Researcher: The binder covers a mostly helical face, with adjoining loops, of an acyl carrier protein from Nocardia tengchongensis. It is an antibody Fv.

Target: MIVLRDGLRDELAKVLGCPAAEVDDTATFEDLGIDSVFGVMFIQSVNRRYGLKEPLDLTERCRDLDELDRYLATRIPEASR

Starting design: VH: EVQLVESGGGLVQPGGSLRLSCAASEFTLSDYFMSWVRQAPGKGLEWVSVIWWDGLTFYADSVKGRFTISRDSSKNTLYLQMNSLRAEDTAVYYCAREGRGRSLDYWGQGTLVTVSS VL: DIQMTQPPSPLFASVGDRVTITCRASQSILILLAWYQQKPGKAPKLLIYKASDLQSGVPSRFSGSGSETEFTLTISSLQPDDFATYYCQQNKRLPYTFGQGTKVEIK

Predicted complex (target, then binder):
């Protein structure tokens, strides 16, 4: 299994304005206060970090870090993770 | 310590243009969300615009299409280009940095823009 | 847009009083609310973020509470330095919006 969760958490923490250790990995993006606008910001930061071009509305399809992690694991070359 | 210093305010006629600057020190401006907030004389605070660390921008409806937020990373400076100015744009303009909880944790001292015939 | 409402200004108080300022949001903002203090001729200063977290360097007599739509800033014992205008701000959704301000004046 390829794990990129730490990088996703770091980028989410930046959008939330908190330390990564304070991010609740089990909450949905909506529960964390990530609306569509902040979701666009988050996915842009993820795309930049991993050299991806995923749709900017991806948080509407992937509702939490677990779903996003699983989705992106199929799209990131193993050597880049 | 973190400092933000605005400049470029002044008196301008309606329909005119003005560019505000906000020089940042002791932090890298492009690592943060940066906002402009204004306050008309004797009135409350109104958020104007934000630029995110990746360059995305958002504007209040009252300024959309007339104002442009930007930055120059080499000068660690935030800008607000204001075009088609109106009397209701008269205000002190503050630049501010977003910190924890998306709050505005550091503010400059502001620069006054007066739009008057 | 999310509208933020503060009670009518001014609020008159004496040094030593417990002062409570309320703020209501037109829809849930979770805990994504900040409080600012502003004195005449000065920039606003952040007091509280995430509804209840005290910003570094802010005296402990300031506290915040609330969630969803109703929020309170409390000054446990008003000091001379605390006569100022207080604004709440939601930062859940753009555009960020402020309350109208509550001015605390000497009785």
């Amino acid at each position: 299994m390829i794990v990129l969760r730490d990088g996703l958490r770091d980028e989410l923490a930046k959008v939330l304005g908190c330390p990564a250790a304070e991010v609740d990995d089990t909450a949905t993006f909506e529960d964390l206060g990530i609306d569509s606008v902040f979701g666009v910001m988050f996915i842009q930061s993820v795309n930049r970090r991993y050299g991806l071009k995923e749709p900017l509305d991806l948080t509407e399809r992937c509702r939490d870090l677990d779903e996003l992690d699983r989705y992106l694991a199929t799209r990131i070359p193993e050597a880049s993770r | 310590e973190v400092q933000l210093v605005e400049s470029g305010g002044g008196l301008v006629q309606p329909g005119g243009s003005l560019r505000l600057s906000c020089a940042a020190s002791e932090f890298t401006l492009s690592d943060y969300f940066m906002s402009w907030v204004r306050q008309a004389p004797g009135k409350g605070l109104e958020w104007v615009s934000v630029i995110w660390w990746d360059g995305l921008t958002f504007y209040a409806d009252s300024v959309k299409g007339r104002f442009t937020i930007s930055r120059d990373s080499s000068k660690n400076t935030l800008y607000l280009q204001m075009n088609s100015l109106r009397a209701e744009d008269t205000a002190v303009y503050y630049c501010a940095r977003e910190g924890r909880g998306r709050s505005l944790d550091y503010w400059g001292q502001g620069t006054l823009v007066t739009v008057s015939s | 847009d999310i509208q933020m409402t503060q009670p009518p200004s001014p609020l008159f108080a004496s040094v030593g009083d417990r002062v409570t300022i309320t703020c209501r949001a037109s829809q849930s903002i979770l805990i994504l609310l900040a409080w600012y203090q502003q004195k005449p001729g000065k920039a606003p200063k952040l007091l509280i973020y995430k509804a209840s977290d005290l910003q570094s360097g802010v005296p402990s007599r300031f506290s915040g509470s609330g969630s969803e739509t109703e929020f309170t800033l409390t000054i446990s014992s008003l000091q001379p330095d605390d006569f100022a205008t207080y604004y709440c701000q939601q930062n859940k959704r753009l555009p960020y919006t402020f309350g109208q301000g509550t001015k605390v004046e000497i009785k």

Modeller: That face mixes hydrophobic and charged side chains. All structures here are computed, and binding changes reflect how a prediction model rates each interface, not measurements. Binder residues carry HC (heavy chain) or LC (light chain), numbered sequentially along each; unprefixed residues are the target's.

Researcher: The first round combines HC F58S, HC R100L and LC Y96P. HC F58 packs on V37, HC R100 on P19 while pairing with E22, and LC Y96 on F38. Any binding penalty?

Modeller: Yes, a predicted penalty, with no reliable pose. Losing two aromatic rings may leave the hydrophobic patch poorly covered. The start remains the working design.

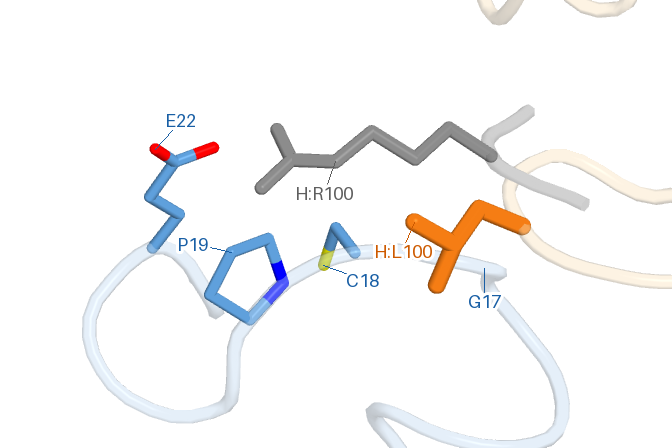
HC R100L near P19 and E22, with the old side chain gray, the new orange and target residues blue. Only one of the repeated predictions is pictured each time, with dashes for its possible hydrogen bonds; the text counts only contacts that most of the models share.

Researcher: HC W53 lies against K14 and S45, and HC G99 grazes G17. Would HC W53N with HC G99N leave binding unaffected?

Modeller: No, predicted binding drops, and the placement is uncertain. Asparagine may be too short to replace tryptophan, or may crowd the glycine's site.

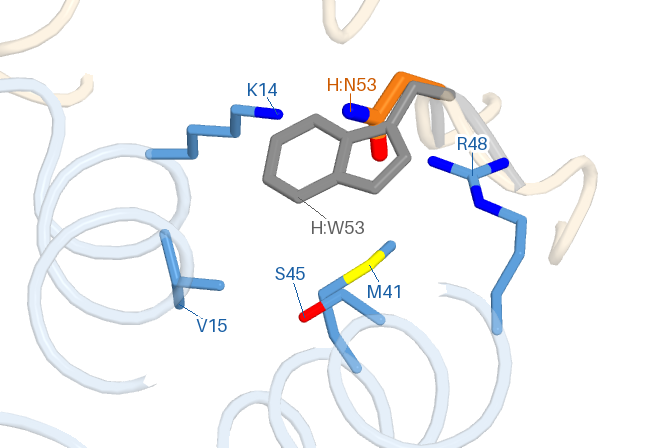
HC W53N near K14 and S45, overlaid on the earlier pose.

Researcher: Next come HC D54E, HC R100L and LC L32I. HC D54 hydrogen-bonds to Q44 and touches R48, HC R100 meets P19 and E22, and LC L32 brushes the target's L32 and G33. Is this a worse binder?

Modeller: No, it is predicted to bind better and becomes the working design. HC E54 trades the hydrogen bond for a salt bridge with R48, plausibly through its longer reach. HC L100 keeps P19 but loses E22, and LC I32 still makes only glancing contact. The credit cannot be divided.

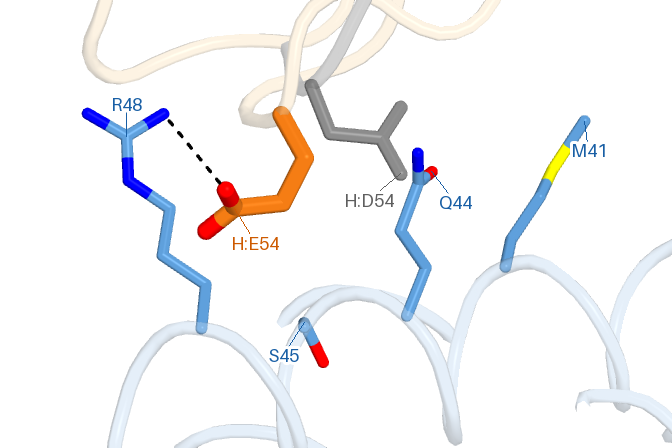
HC D54E beside Q44 and R48.

Researcher: HC L56 rests on M41 and Q44, and LC L94 and LC Y96 on F38. Any penalty from HC L56F, LC L94Y and LC Y96W?

Modeller: Yes, a large predicted one. No dependable pose emerges, but three bulkier side chains may overcrowd the area around F38 and M41.

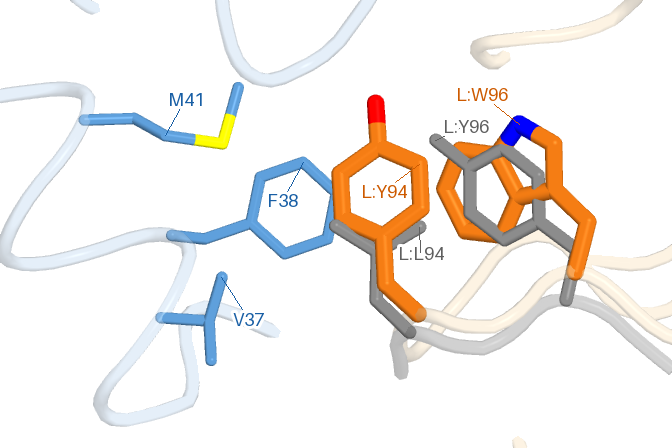
LC L94Y and LC Y96W near V37, F38 and M41.

Researcher: HC E54, LC K50 and LC R93 form salt bridges with R48, E22 and D35, respectively. Would HC E54D, LC K50E and LC R93K leave binding unchanged?

Modeller: No, modelled binding falls sharply. The pose is unresolved, though LC E50 would probably repel E22, and aspartate may fall short of R48.

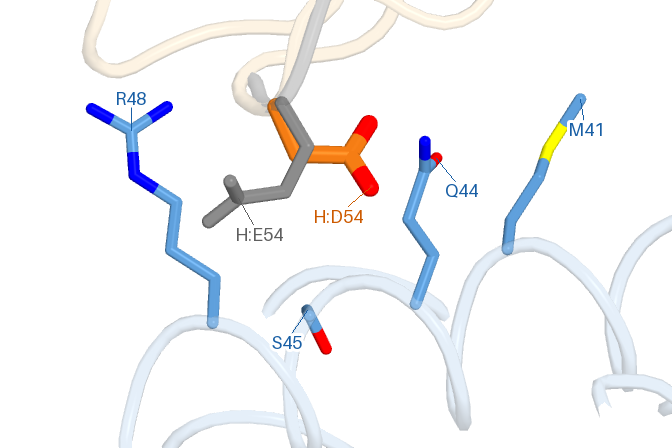
HC E54D near Q44 and R48, overlaid on the earlier pose.

Researcher: HC F33 now just grazes K14, and HC L100 sits on P19. Do HC F33E and HC L100H make a worse binder than the working design?

Modeller: Yes, far worse in the prediction, with no trustworthy pose. Both make hydrophobic positions more polar, which may be costly at an interface.

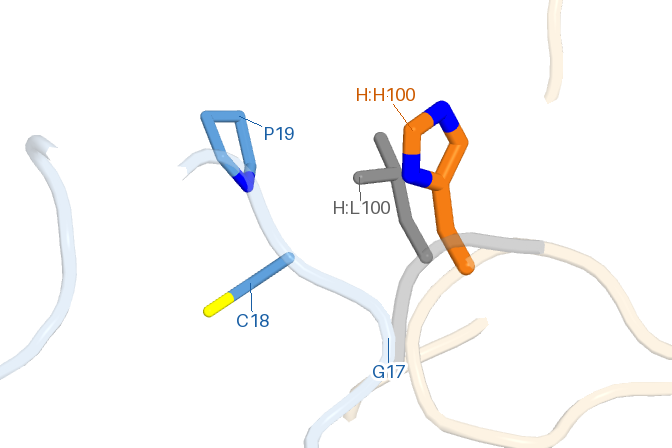
HC L100H near G17, C18 and P19.

Researcher: Is there a cost to HC F33Y with HC E54G, changing the ring near K14 and the partner of R48?

Modeller: Yes, a heavy predicted cost. The placement is unclear, but glycine cannot form the salt bridge and may loosen its loop. The added hydroxyl could also contribute.

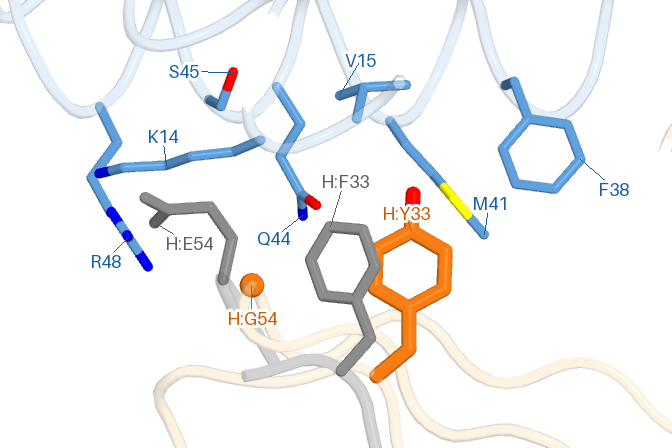
HC E54G and HC F33Y with K14, M41 and R48.

Researcher: LC K50 pairs with E22, LC R93 with D35, and LC L94 packs on F38. Is binding unaffected by LC K50L, LC R93P and LC L94I?

Modeller: No, it is expected to weaken. Without a firm pose, I can only suspect the two lost charge pairs or proline's constraint on the backbone.

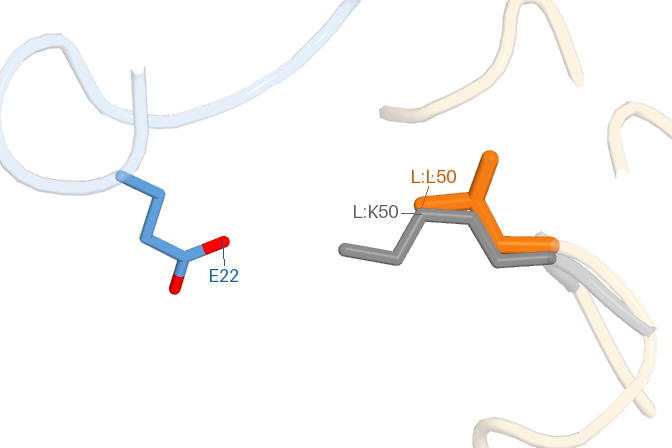
LC K50L beside E22, overlaid on the earlier pose.

Researcher: Now HC L100D, HC G101H and HC R102P. HC L100 touches P19, and HC G101 hydrogen-bonds to G17, backbone to backbone. HC R102 bonds to the backbone of V15 and G33 and packs on F38. A worse binder?

Modeller: Yes, much worse as modelled, with no settled pose. Proline cannot donate arginine's hydrogen bonds, and the three substitutions may reshape CDR-H3.

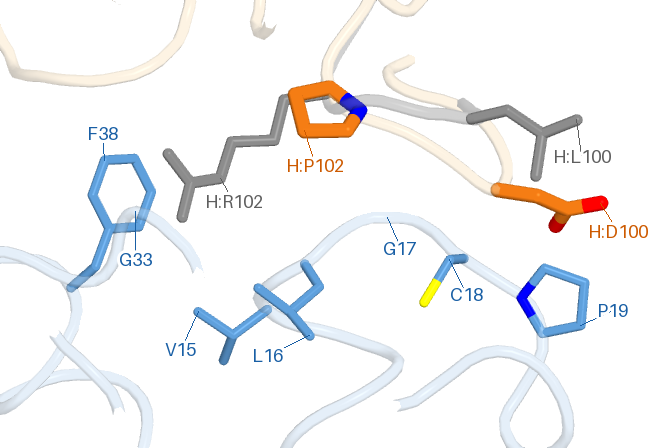
HC R102P and HC L100D near V15, P19, G33 and F38, overlaid on the earlier pose.

Researcher: Any penalty from HC L100S and LC L94S, replacing the leucines on P19 and F38?

Modeller: Yes, a large predicted penalty. The pose is uncertain, but small, polar serines probably leave both nonpolar surfaces underpacked.

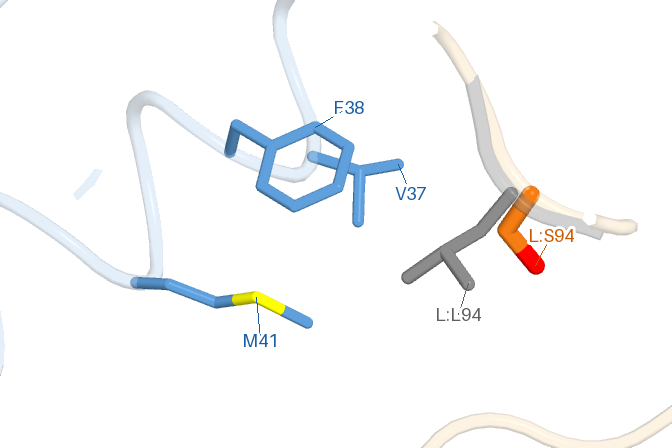
LC L94S near V37, F38 and M41, overlaid on the earlier pose.

Researcher: HC W53 currently packs on S45, and LC R93 pairs with D35. Would HC W53R and LC R93Q leave binding where it is?

Modeller: No, predicted binding rises, making this the working design. HC R53 forms a salt bridge with E11, despite the like charge of K14 nearby. LC Q93 only brushes D35 and F38. The new bridge may outweigh the lost one, though neither substitution appears alone.

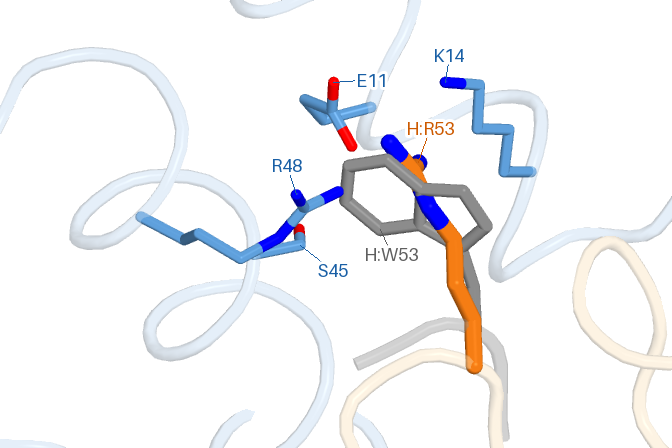
HC W53R with E11, K14 and S45.

Researcher: HC E54 touches Q44 and S45 and pairs with R48, HC L56 covers M41, and LC Y96 meets F38. Is the binder worse after HC E54L, HC L56R and LC Y96K?

Modeller: Yes, it is predicted to be far worse and has no reliable pose. Removing the acid and adding positive charges near hydrophobic residues are both plausible causes.

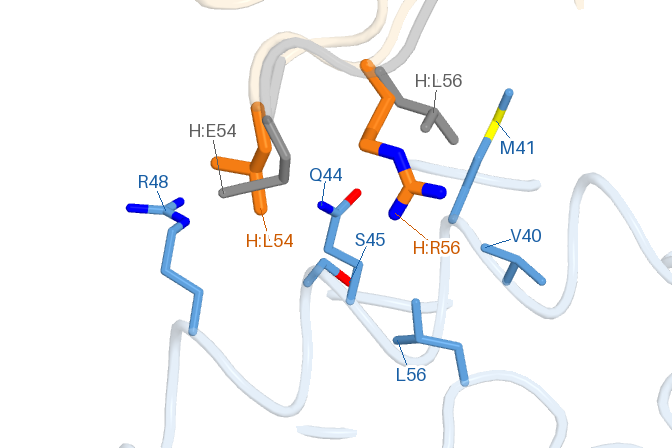
HC L56R and HC E54L near M41, Q44 and R48, overlaid on the earlier pose.

Researcher: HC W52 packs on K14, V15 and M41, HC E54 pairs with R48, and LC K92 skims G33, D35 and F38. Any cost from HC W52Q, HC E54L and LC K92V?

Modeller: Yes, a steep predicted cost. No convincing pose appears, but losing both a broad ring and the R48 bridge could account for it.

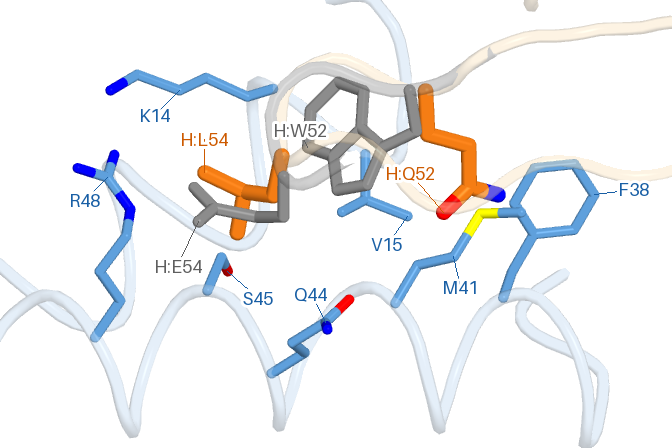
HC E54L and HC W52Q near K14, M41 and R48, overlaid on the earlier pose.

Researcher: HC L56 touches M41, HC E98 has no lasting target contact, and LC Y96 packs on F38. Would HC L56N, HC E98S and LC Y96F leave binding unaffected?

Modeller: No, modelled binding improves, and this becomes the working design. HC N56 hydrogen-bonds to Q44, LC F96 keeps the F38 contact, and HC R53 now packs on K14. The pairing of amides may help. HC S98 has no steady contact either, so its part is unexplained.

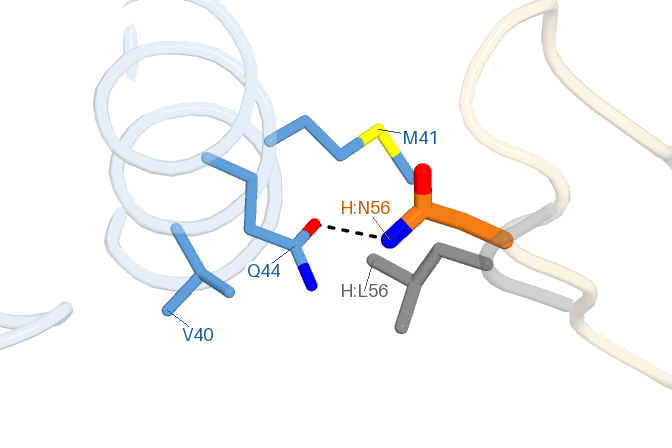
HC L56N beside M41 and Q44.

Researcher: HC W52 rests on K14 and M41. LC L30 skims the stretch from E30 to G33, and LC Q93 brushes D35 and F38. Do HC W52F, LC L30Y and LC Q93M give a worse binder?

Modeller: Yes, far worse by prediction, and the pose shifts. HC F52 contacts F38 and M41, LC Y30 packs on E30 and D31 and hydrogen-bonds to D31, and LC M93 grazes S36. HC F33 moves from M41 to L16 and G17, while HC E54 leaves S45. The shifted fit may be poorer overall despite its new contacts.

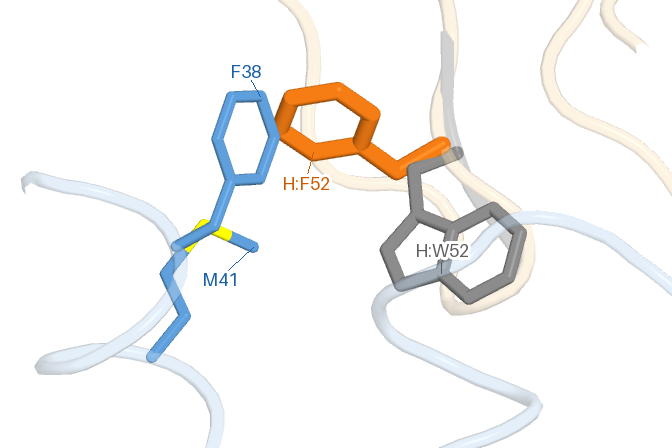
HC W52F near F38 and M41, with the old binder overlaid on the new pose.

Researcher: HC R53 pairs with E11 and lies against K14. HC R102 bonds to the V15 backbone and packs on F38. Any penalty from HC R53K and HC R102F?

Modeller: Yes, a large predicted one, with no clear pose. Phenylalanine cannot make that hydrogen bond, and lysine keeps the charge but may not reproduce arginine's geometry.

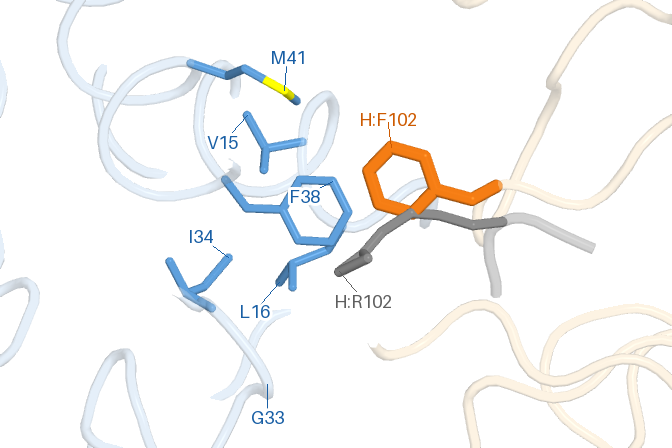
HC R102F near V15, G33 and F38.

Researcher: Which design comes out best?

Modeller: The one from round fourteen, carrying HC W53R, HC D54E, HC L56N, HC E98S, HC R100L, LC L32I, LC R93Q and LC Y96F. It is predicted to bind far better than the start, with moderate confidence in its interface.

Final design: VH: EVQLVESGGGLVQPGGSLRLSCAASEFTLSDYFMSWVRQAPGKGLEWVSVIWREGNTFYADSVKGRFTISRDSSKNTLYLQMNSLRAEDTAVYYCARSGLGRSLDYWGQGTLVTVSS VL: DIQMTQPPSPLFASVGDRVTITCRASQSILIILAWYQQKPGKAPKLLIYKASDLQSGVPSRFSGSGSETEFTLTISSLQPDDFATYYCQQNKQLPFTFGQGTKVEIK

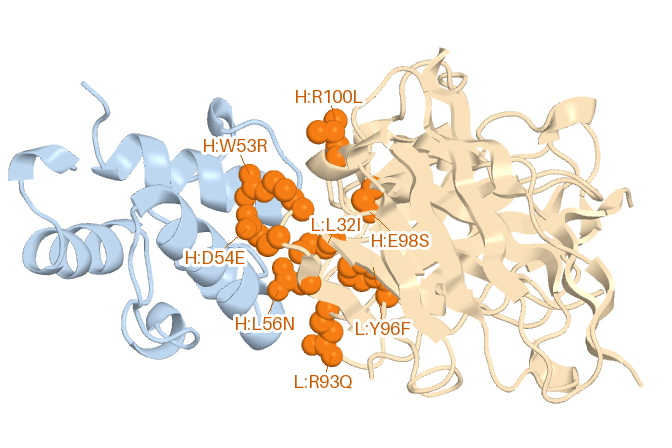
The final complex, with the target pale blue, the binder pale orange and side chains differing from the start as orange spheres.

Researcher: What does this target want from a binder?

Modeller: The predictions favor hydrophobic cover for F38 and M41, supplied by HC F33, HC W52, LC L94 and LC F96. Around that, they favor long, complementary charges: HC R53 for E11, HC E54 for R48 and LC K50 for E22. Hydrogen bonds complete the site, from the amide of HC N56 to Q44, and from HC G101 and HC R102 to the backbone of G17 and V15.

They disfavor combinations that crowd the F38 patch, put small polar or charged residues on it, remove the acid facing R48, or replace HC R102. Because the substitutions all come in groups, these preferences remain inferences for any single position.